# Editing a nanobody against a DUF1844 domain-containing protein

The site on this Planctomycetota bacterium protein posed a mixed chemical problem. Its helices and loops set leucines and a tyrosine among acidic and basic side chains, so a binder had to cover greasy surface while accommodating the charges nearby.

Target sequence: MTDEEKTAADAPLPGGNFRLFVQKLGYQALISMGLLDNPITNERSSNLSHAESIIDDLRMLRDKTAGNLEKDEKEHIEKVVSDLQHHFVTLQQKAGSES

Starting nanobody (VHH): QVQLVESGGGLVQAGGSLRLSCAASGSVSRILVMGWYRQAPGKQRDFLAVITSRGLTYYADSVKGRFTISRDNAKNTAYLQMNSLKVEDTAVYYCAAVTIRNTKASYWGQGTQVTVSS

This is the structural model for those sequences.
């Protein structure tokens, strides 16, 4: 997949449009987990059900594309799902333990 | 409490590079994400990049391909490598962190000035 570097300013991101889409969903999941501000309102909010839905969508996307991804694309979506699931469980457990 | 201190700002010519650092101290084991923002005079603070504790990164479209965020968990430090700098990158650059203990607000550094001259 990877071409030789041409210039730093013009280099495309690895994985093309699939990687960019996965990154967009991951970003939205981080916002929904309350880990980033909403870029429109510049405010922090949390909706763990919405974050879970996005993570579920990413898992579905990973499963439906199995066998059809470049190596870098596959590694990227697997990392995104794993990272988001880890943080989701951590935040879910914190919410369940708060008094 | 988490305290964040940015460093590495300065004056640089257009086309040049700078590397910013953000050192975290205090209750650092609870940091979930670290990120970089900037604010130019008269403008709202803009998101640039974020990195999670497990290395997931995301970038604003305006800096993709030019800026790279990284993190050294052993030093509790995030870095922003800025290449191909443009005059419009001139701003105060801020580091932010979100912890498990307080996900309702970010901790912010005091900022470091980056000035890009033509």
């Amino acid at each position: 997949m990877t071409d030789e570097e041409k210039t730093a300013a013009d280099a495309p991101l690895p994985g093309g449009n699939f990687r960019l889409f996965v990154q967009k969903l991951g970003y939205q999941a981080l916002i929904s987990m309350g880990l980033l501000d909403n870029p429109i309102t510049n405010e922090r909010s949390s909706n763990l059900s919405h974050a879970e839905s996005i993570i579920d969508d990413l898992r579905m996307l990973r499963d439906k594309t199995a066998g059809n991804l470049e190596k870098d694309e596959k590694e990227h979506i697997e990392k995104v799902v794993s990272d988001l699931q880890h943080h989701f469980v951590t935040l879910q457990q914190k919410a369940g333990s708060e008094s | 409490q988490v305290q964040l201190v940015e460093s590495g700002g300065g004056l640089v010519q257009a086309g040049g590079s700078l590397r910013l650092s953000c050192a975290a101290s205090g209750s650092v084991s609870r940091i979930l994400v670290m990120g970089w923002y900037r604010q130019a005079p008269g403008k709202q603070r803009d998101f640039l990049a974020v990195i999670t504790s497990r290395g997931l990164t995301y970038y604003a479209d305006s800096v993709k391909g030019r800026f790279t965020i990284s993190r050294d968990n052993a030093k509790n430090t995030a870095y922003l490598q800025m290449n191909s700098l443009k005059v419009e990158d001139t701003a105060v650059y801020y580091c932010a962190a979100v912890t498990i203990r307080n996900t309702k607000a970010s901790y912010w550094g005091q900022g470091t000035q980056v000035t890009v001259s033509s």

Structures and binding effects all came from computer modelling, not from measurement. Residues were numbered sequentially along each chain, without an antibody numbering scheme. Each candidate was made by editing the best design so far and was compared with it.

## 1. Tyr58 to Glu

The binder's Tyr58, in CDR2, was changed to Glu, and the predicted outcome was a steep decline in binding. The tyrosine had rested against the target's Gln23 and Tyr27, whereas the variant could not be placed reliably. Replacing a broad ring with a charge probably removed important packing.

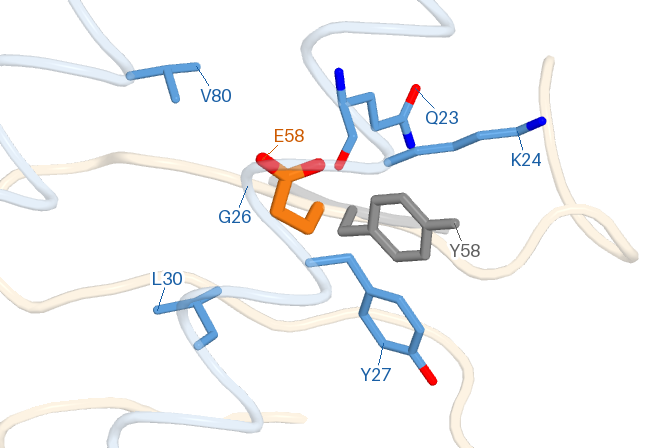
Tyr58 to Glu near the target's Gln23 and Tyr27, with the old side chain gray, the new one orange and target residues blue. In every panel, a dashed line is a polar contact in that particular model; the text counts only contacts that most of the models share.

## 2. Tyr58 to Trp

In the Tyr58 to Trp variant, the binder's modelled hold was about the same. Tryptophan kept the old contacts, reached the target's Gly26 and Leu30, and hydrogen-bonded to the Gln23 backbone. The binder's Thr52 meanwhile lost Leu30, perhaps offsetting those gains. Tyrosine was retained.

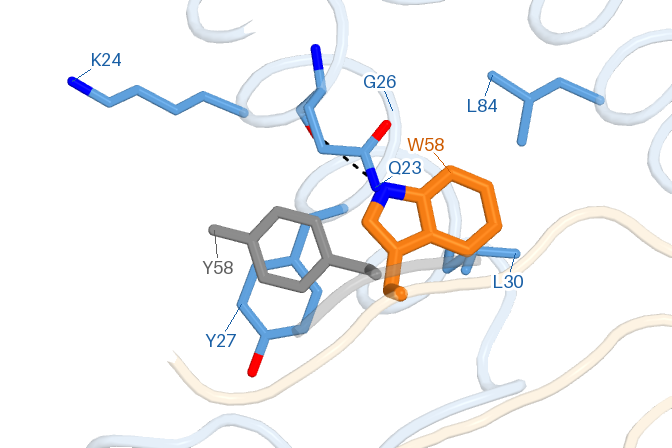
Tyr58 to Trp beside the target's Gln23, Gly26, Tyr27 and Leu30.

## 3. Gly55 to Pro

For predicted binding, Gly55 to Pro was a step backward. This CDR2 glycine had grazed the target's Lys79 and Asp83, while proline grazed only Lys79. Although the binder's Thr52 gained contact with the target's His87, proline's constrained backbone may have suited the loop poorly.

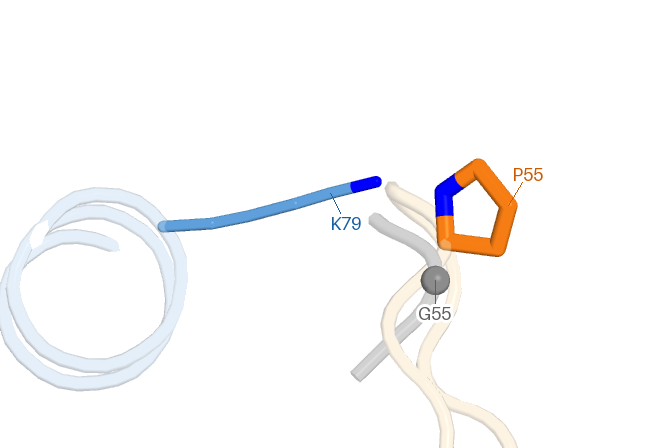
Gly55 to Pro near the target's Lys79.

## 4. Leu32 to Phe

Following Leu32 to Phe in CDR1, computed binding was reduced. The ring kept leucine's contacts with the target's Leu35, His87 and Leu91 and added Thr90, while the binder's Arg45 formed a salt bridge with the target's Asp37. These gains left the decline unexplained.

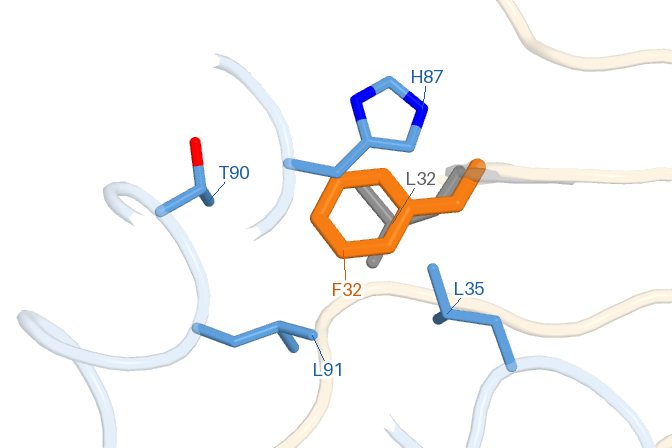
Leu32 to Phe among the target's Leu35, His87, Thr90 and Leu91.

## 5. Tyr59 to Arg and Val98 to Pro

The joint effect of Tyr59 to Arg in CDR2 and Val98 to Pro in CDR3 was a reduction in predicted binding. Position 59 still only brushed the target's Gln23, and Pro98 added the target's Arg44 to valine's contact with Leu35. However, the binder shifted, losing packing against the target's Leu30 and Thr90 and a hydrogen bond to His87. Neither edit could be blamed individually.

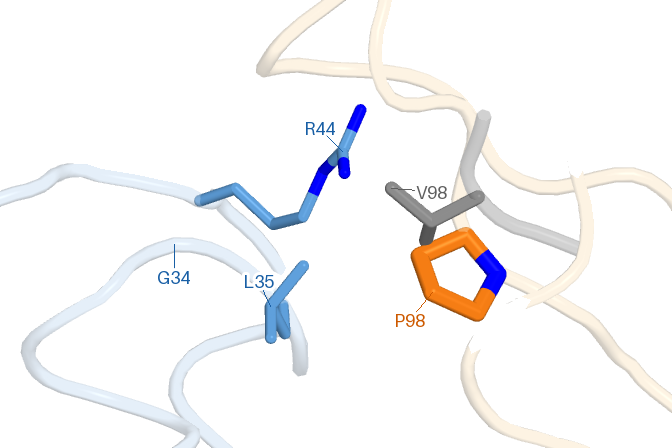
Val98 to Pro near the target's Gly34, Leu35 and Arg44.

## 6. Lys104 to Ile

With Lys104 changed to Ile in CDR3, the binder was expected to bind far worse. The lysine had only skimmed the target's Arg44, yet the variant had no dependable binding position. So faint a contact could not explain this, though a branched, greasy residue may have disturbed the loop.

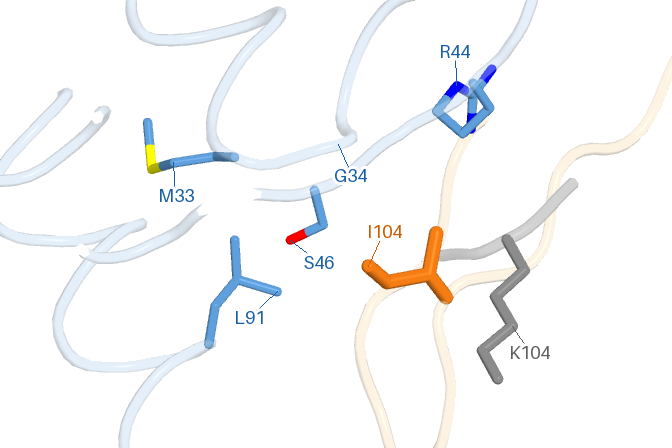
Lys104 to Ile, laid onto the earlier design's pose near the target's Gly34 and Arg44.

## 7. Ile100 to Lys and Ala105 to Ser

Two CDR3 edits, Ile100 to Lys and Ala105 to Ser, brought a predicted decline. Isoleucine had packed against the target's Thr90, Leu91 and Lys94, with a backbone hydrogen bond to Lys94. Lysine kept only Thr90, possibly repelled by Lys94. Position 105 remained marginal to the target's Arg44, so Lys100 seemed the likelier cause, although it was not tested alone.

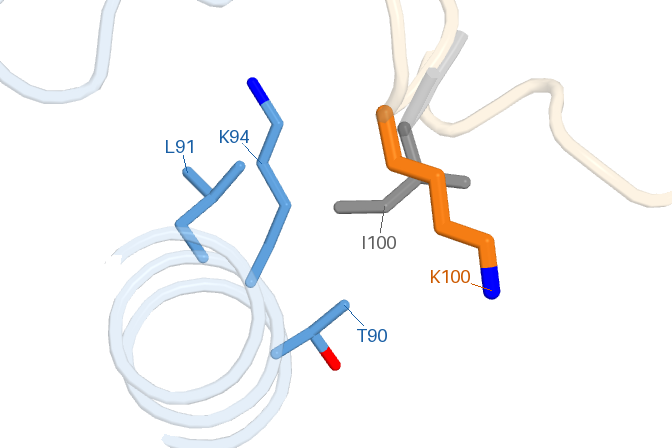
Ile100 to Lys beside the target's Thr90, Leu91 and Lys94.

## 8. Arg101 to Asp

In the Arg101 to Asp variant, the modelled hold was stronger. The CDR3 arginine had scarcely met the target's Lys94, whereas aspartate made a backbone hydrogen bond to it. Reversing the charge beside a lysine plausibly helped, although no salt bridge appeared. Asp101 was carried forward.

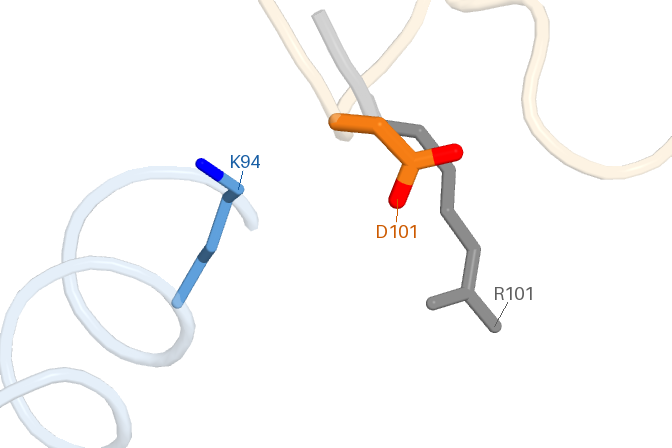
Arg101 to Asp near the target's Lys94.

## 9. Val98 to Phe

In predicted binding, Val98 to Phe was a large step backward. Valine had sat against the target's Leu35, but with phenylalanine no convincing complex emerged. The ring was probably too bulky for this spot beside the target's loop.

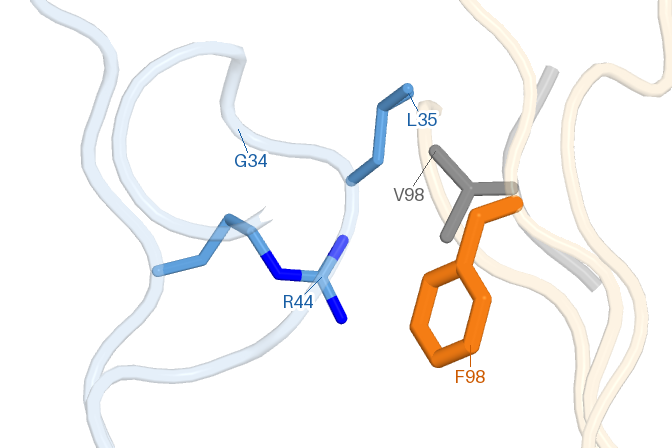
Val98 to Phe, laid onto the earlier design's pose near the target's Leu35 and Arg44.

## 10. Val50 to Phe

Following Val50 to Phe in CDR2, modelled binding was reduced. Both residues lay against the target's Leu36, so the contacts offered no explanation. The extra bulk found no new partner and may have crowded its neighbours.

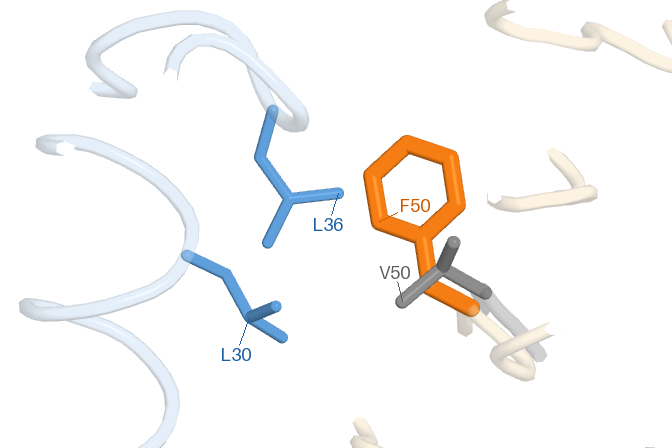
Val50 to Phe beside the target's Leu30 and Leu36.

## 11. Ile100 to Leu

The computed effect of Ile100 to Leu was roughly neutral. Leucine preserved packing against the target's Thr90 and Lys94, although the backbone hydrogen bond to Lys94 disappeared and the binder's Leu32 lost the target's Leu91. A similarly sized hydrophobic residue apparently sufficed. Isoleucine stayed.

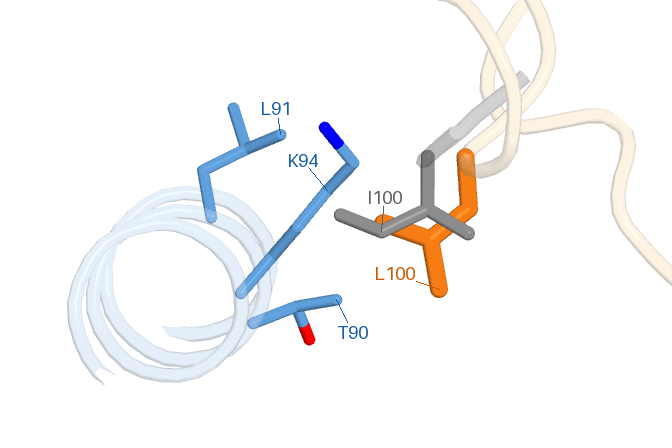
Ile100 to Leu near the target's Thr90, Leu91 and Lys94.

## 12. Tyr58 to Ser and Lys104 to Glu

With Tyr58 changed to Ser and Lys104 to Glu, the binder was predicted to bind far worse. Tyrosine had by then covered the target's Gln23, Gly26, Tyr27 and Leu30, while lysine lay at the fringe of Arg44. The variant had no reliable placement. Both positions had already proved sensitive, so either edit could have been responsible.

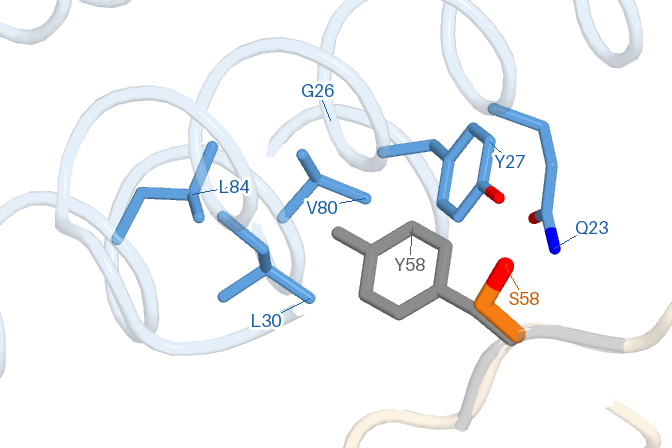
Tyr58 to Ser, laid onto the earlier design's pose near the target's Gln23, Tyr27 and Leu30.

## 13. Val33 to Thr

Changing Val33 to Thr in CDR1 left predicted binding essentially unchanged. Threonine, similar in shape, kept the contact with the target's Leu35 and hydrogen-bonded to its backbone. The binder's Thr57 also gained a backbone hydrogen bond to the target's Gln23. The cost of taking a hydroxyl out of water may have cancelled these gains, and valine remained.

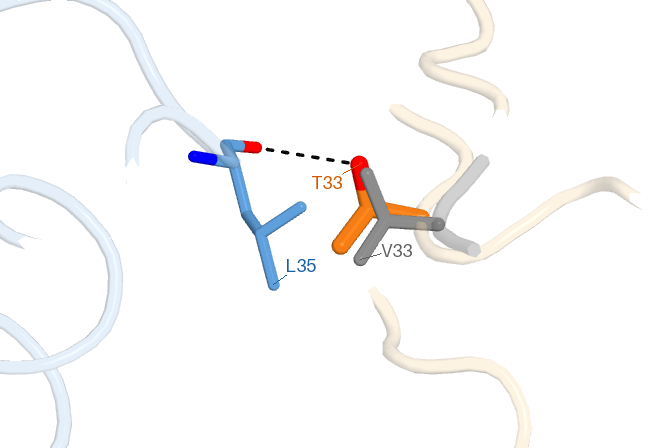
Val33 to Thr beside the target's Leu35.

## 14. Tyr58 to Phe

In the Tyr58 to Phe variant, the computed hold was stronger. The ring still covered the target's Gln23, Gly26, Tyr27 and Leu30, and the binder's Leu56 newly reached the target's Leu84. This largely nonpolar patch apparently favored a ring without the hydroxyl. Phe58 joined Asp101 in the best design so far.

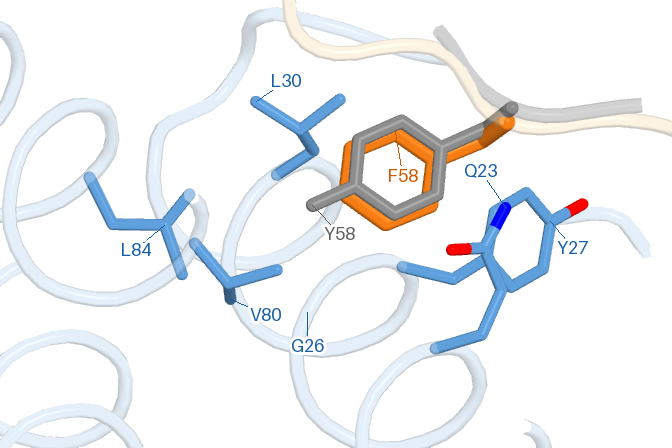
Tyr58 to Phe among the target's Gln23, Tyr27, Leu30 and Leu84.

## 15. Ser106 to Gly

For modelled binding, Ser106 to Gly in CDR3 was a step backward. Serine had hydrogen-bonded to the target's Arg44, which glycine hardly reached. New packing between the binder's Val98 and that arginine apparently did not make up for the missing hydroxyl.

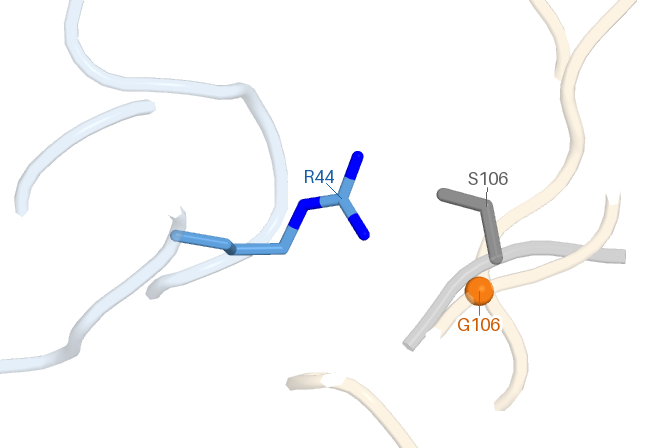
Ser106 to Gly near the target's Arg44.

## 16. Ile100 to Thr

Following Ile100 to Thr, predicted binding was reduced. Isoleucine's packing against the target's Thr90, Leu91 and Lys94 dwindled to glancing contact with Thr90 and Lys94, and the backbone hydrogen bond vanished. Threonine was probably too short and polar to cover this part of the helix.

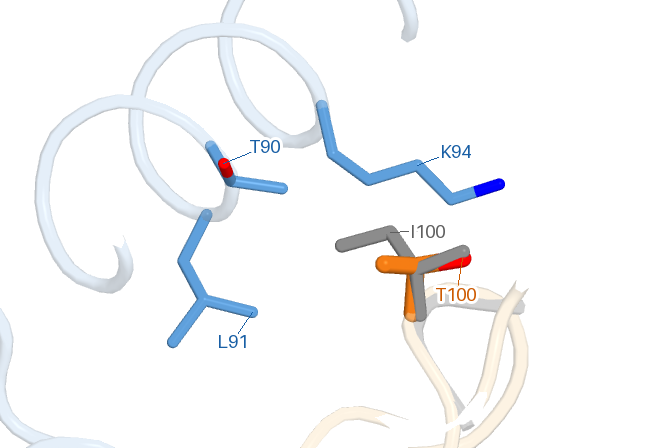
Ile100 to Thr beside the target's Thr90, Leu91 and Lys94.

## 17. Asn102 to Asp and Lys104 to Arg

The combined effect of Asn102 to Asp and Lys104 to Arg was a predicted improvement. Position 102 still had no consistent target contact, and position 104 still only brushed the target's Arg44. Nearby, the binder's Asp101 regained a backbone hydrogen bond to the target's Lys94 that had lapsed, and its Thr103 packed against the target's Leu35. The pair may have settled CDR3, though their contributions could not be separated. Both were carried forward.

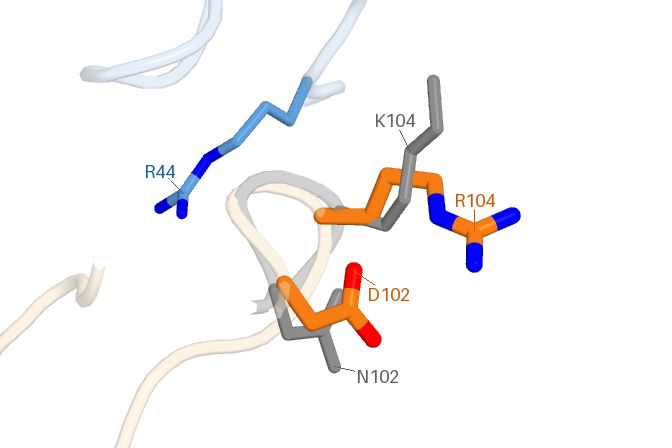
Lys104 to Arg and Asn102 to Asp, with the target's Arg44.

## 18. Thr57 to Tyr

With Thr57 changed to Tyr in CDR2, the binder was expected to bind worse. Tyrosine kept the backbone hydrogen bond to the target's Gln23 and added a hydrogen bond to Arg19. However, the binder's Thr52 traded its packing and hydrogen bond with the target's Asp83 for contacts with Leu30 and His87, and the binder's Leu32 lost His87. That rearrangement probably outweighed the new bond.

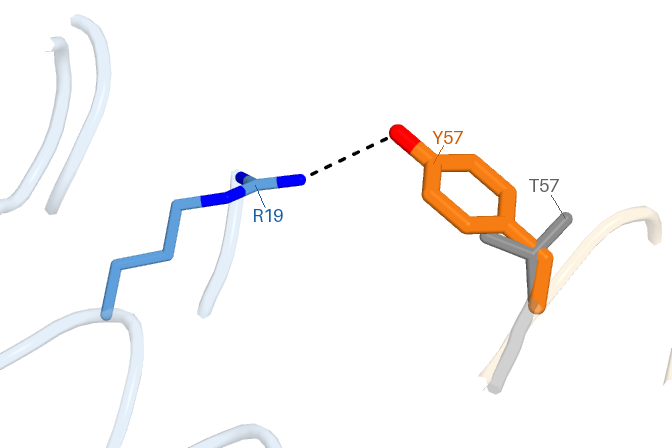
Thr57 to Tyr near the target's Arg19.

## What the predictions favored

Candidate 17 was the best overall, carrying Tyr58 to Phe, Arg101 to Asp, Asn102 to Asp and Lys104 to Arg. Its interface was modelled with confidence, and its predicted binding was far better than the starting nanobody's.

Final sequence: QVQLVESGGGLVQAGGSLRLSCAASGSVSRILVMGWYRQAPGKQRDFLAVITSRGLTFYADSVKGRFTISRDNAKNTAYLQMNSLKVEDTAVYYCAAVTIDDTRASYWGQGTQVTVSS

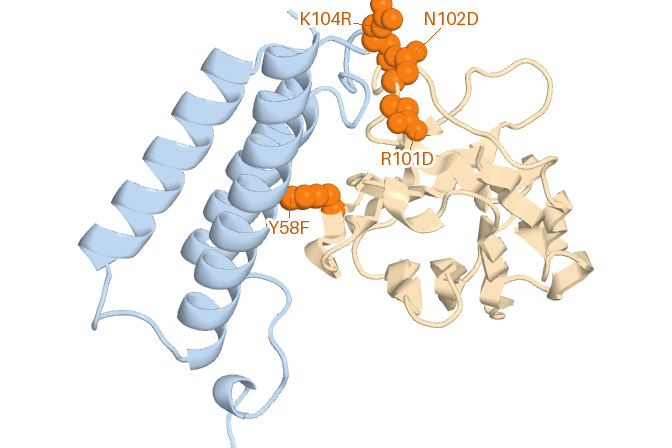
The final complex, with the target pale blue, the binder pale orange and side chains differing from the start as orange spheres.

The predictions favored two nonpolar anchors on the binder: an aromatic ring at 58, preferably Phe, over the target's Tyr27 and Leu30, and Ile or Leu at 100 against the target's Thr90 and Lys94. Around the target's Leu35 and Leu36, they preferred the binder's Leu32, Val50 and Val98 to phenylalanine, and accepted Val or Thr at 33.

The favored polar contacts ran from the binder's Thr52, Ser53, Asp101 and Ser106 to the target's Asp83, His87, Lys94 and Arg44, respectively. The better designs also kept a basic residue at binder position 104, despite its faint contact. The changes to avoid were small polar or charged residues at the anchors, proline at 55, isoleucine at 104, and added bulk that displaced established contacts.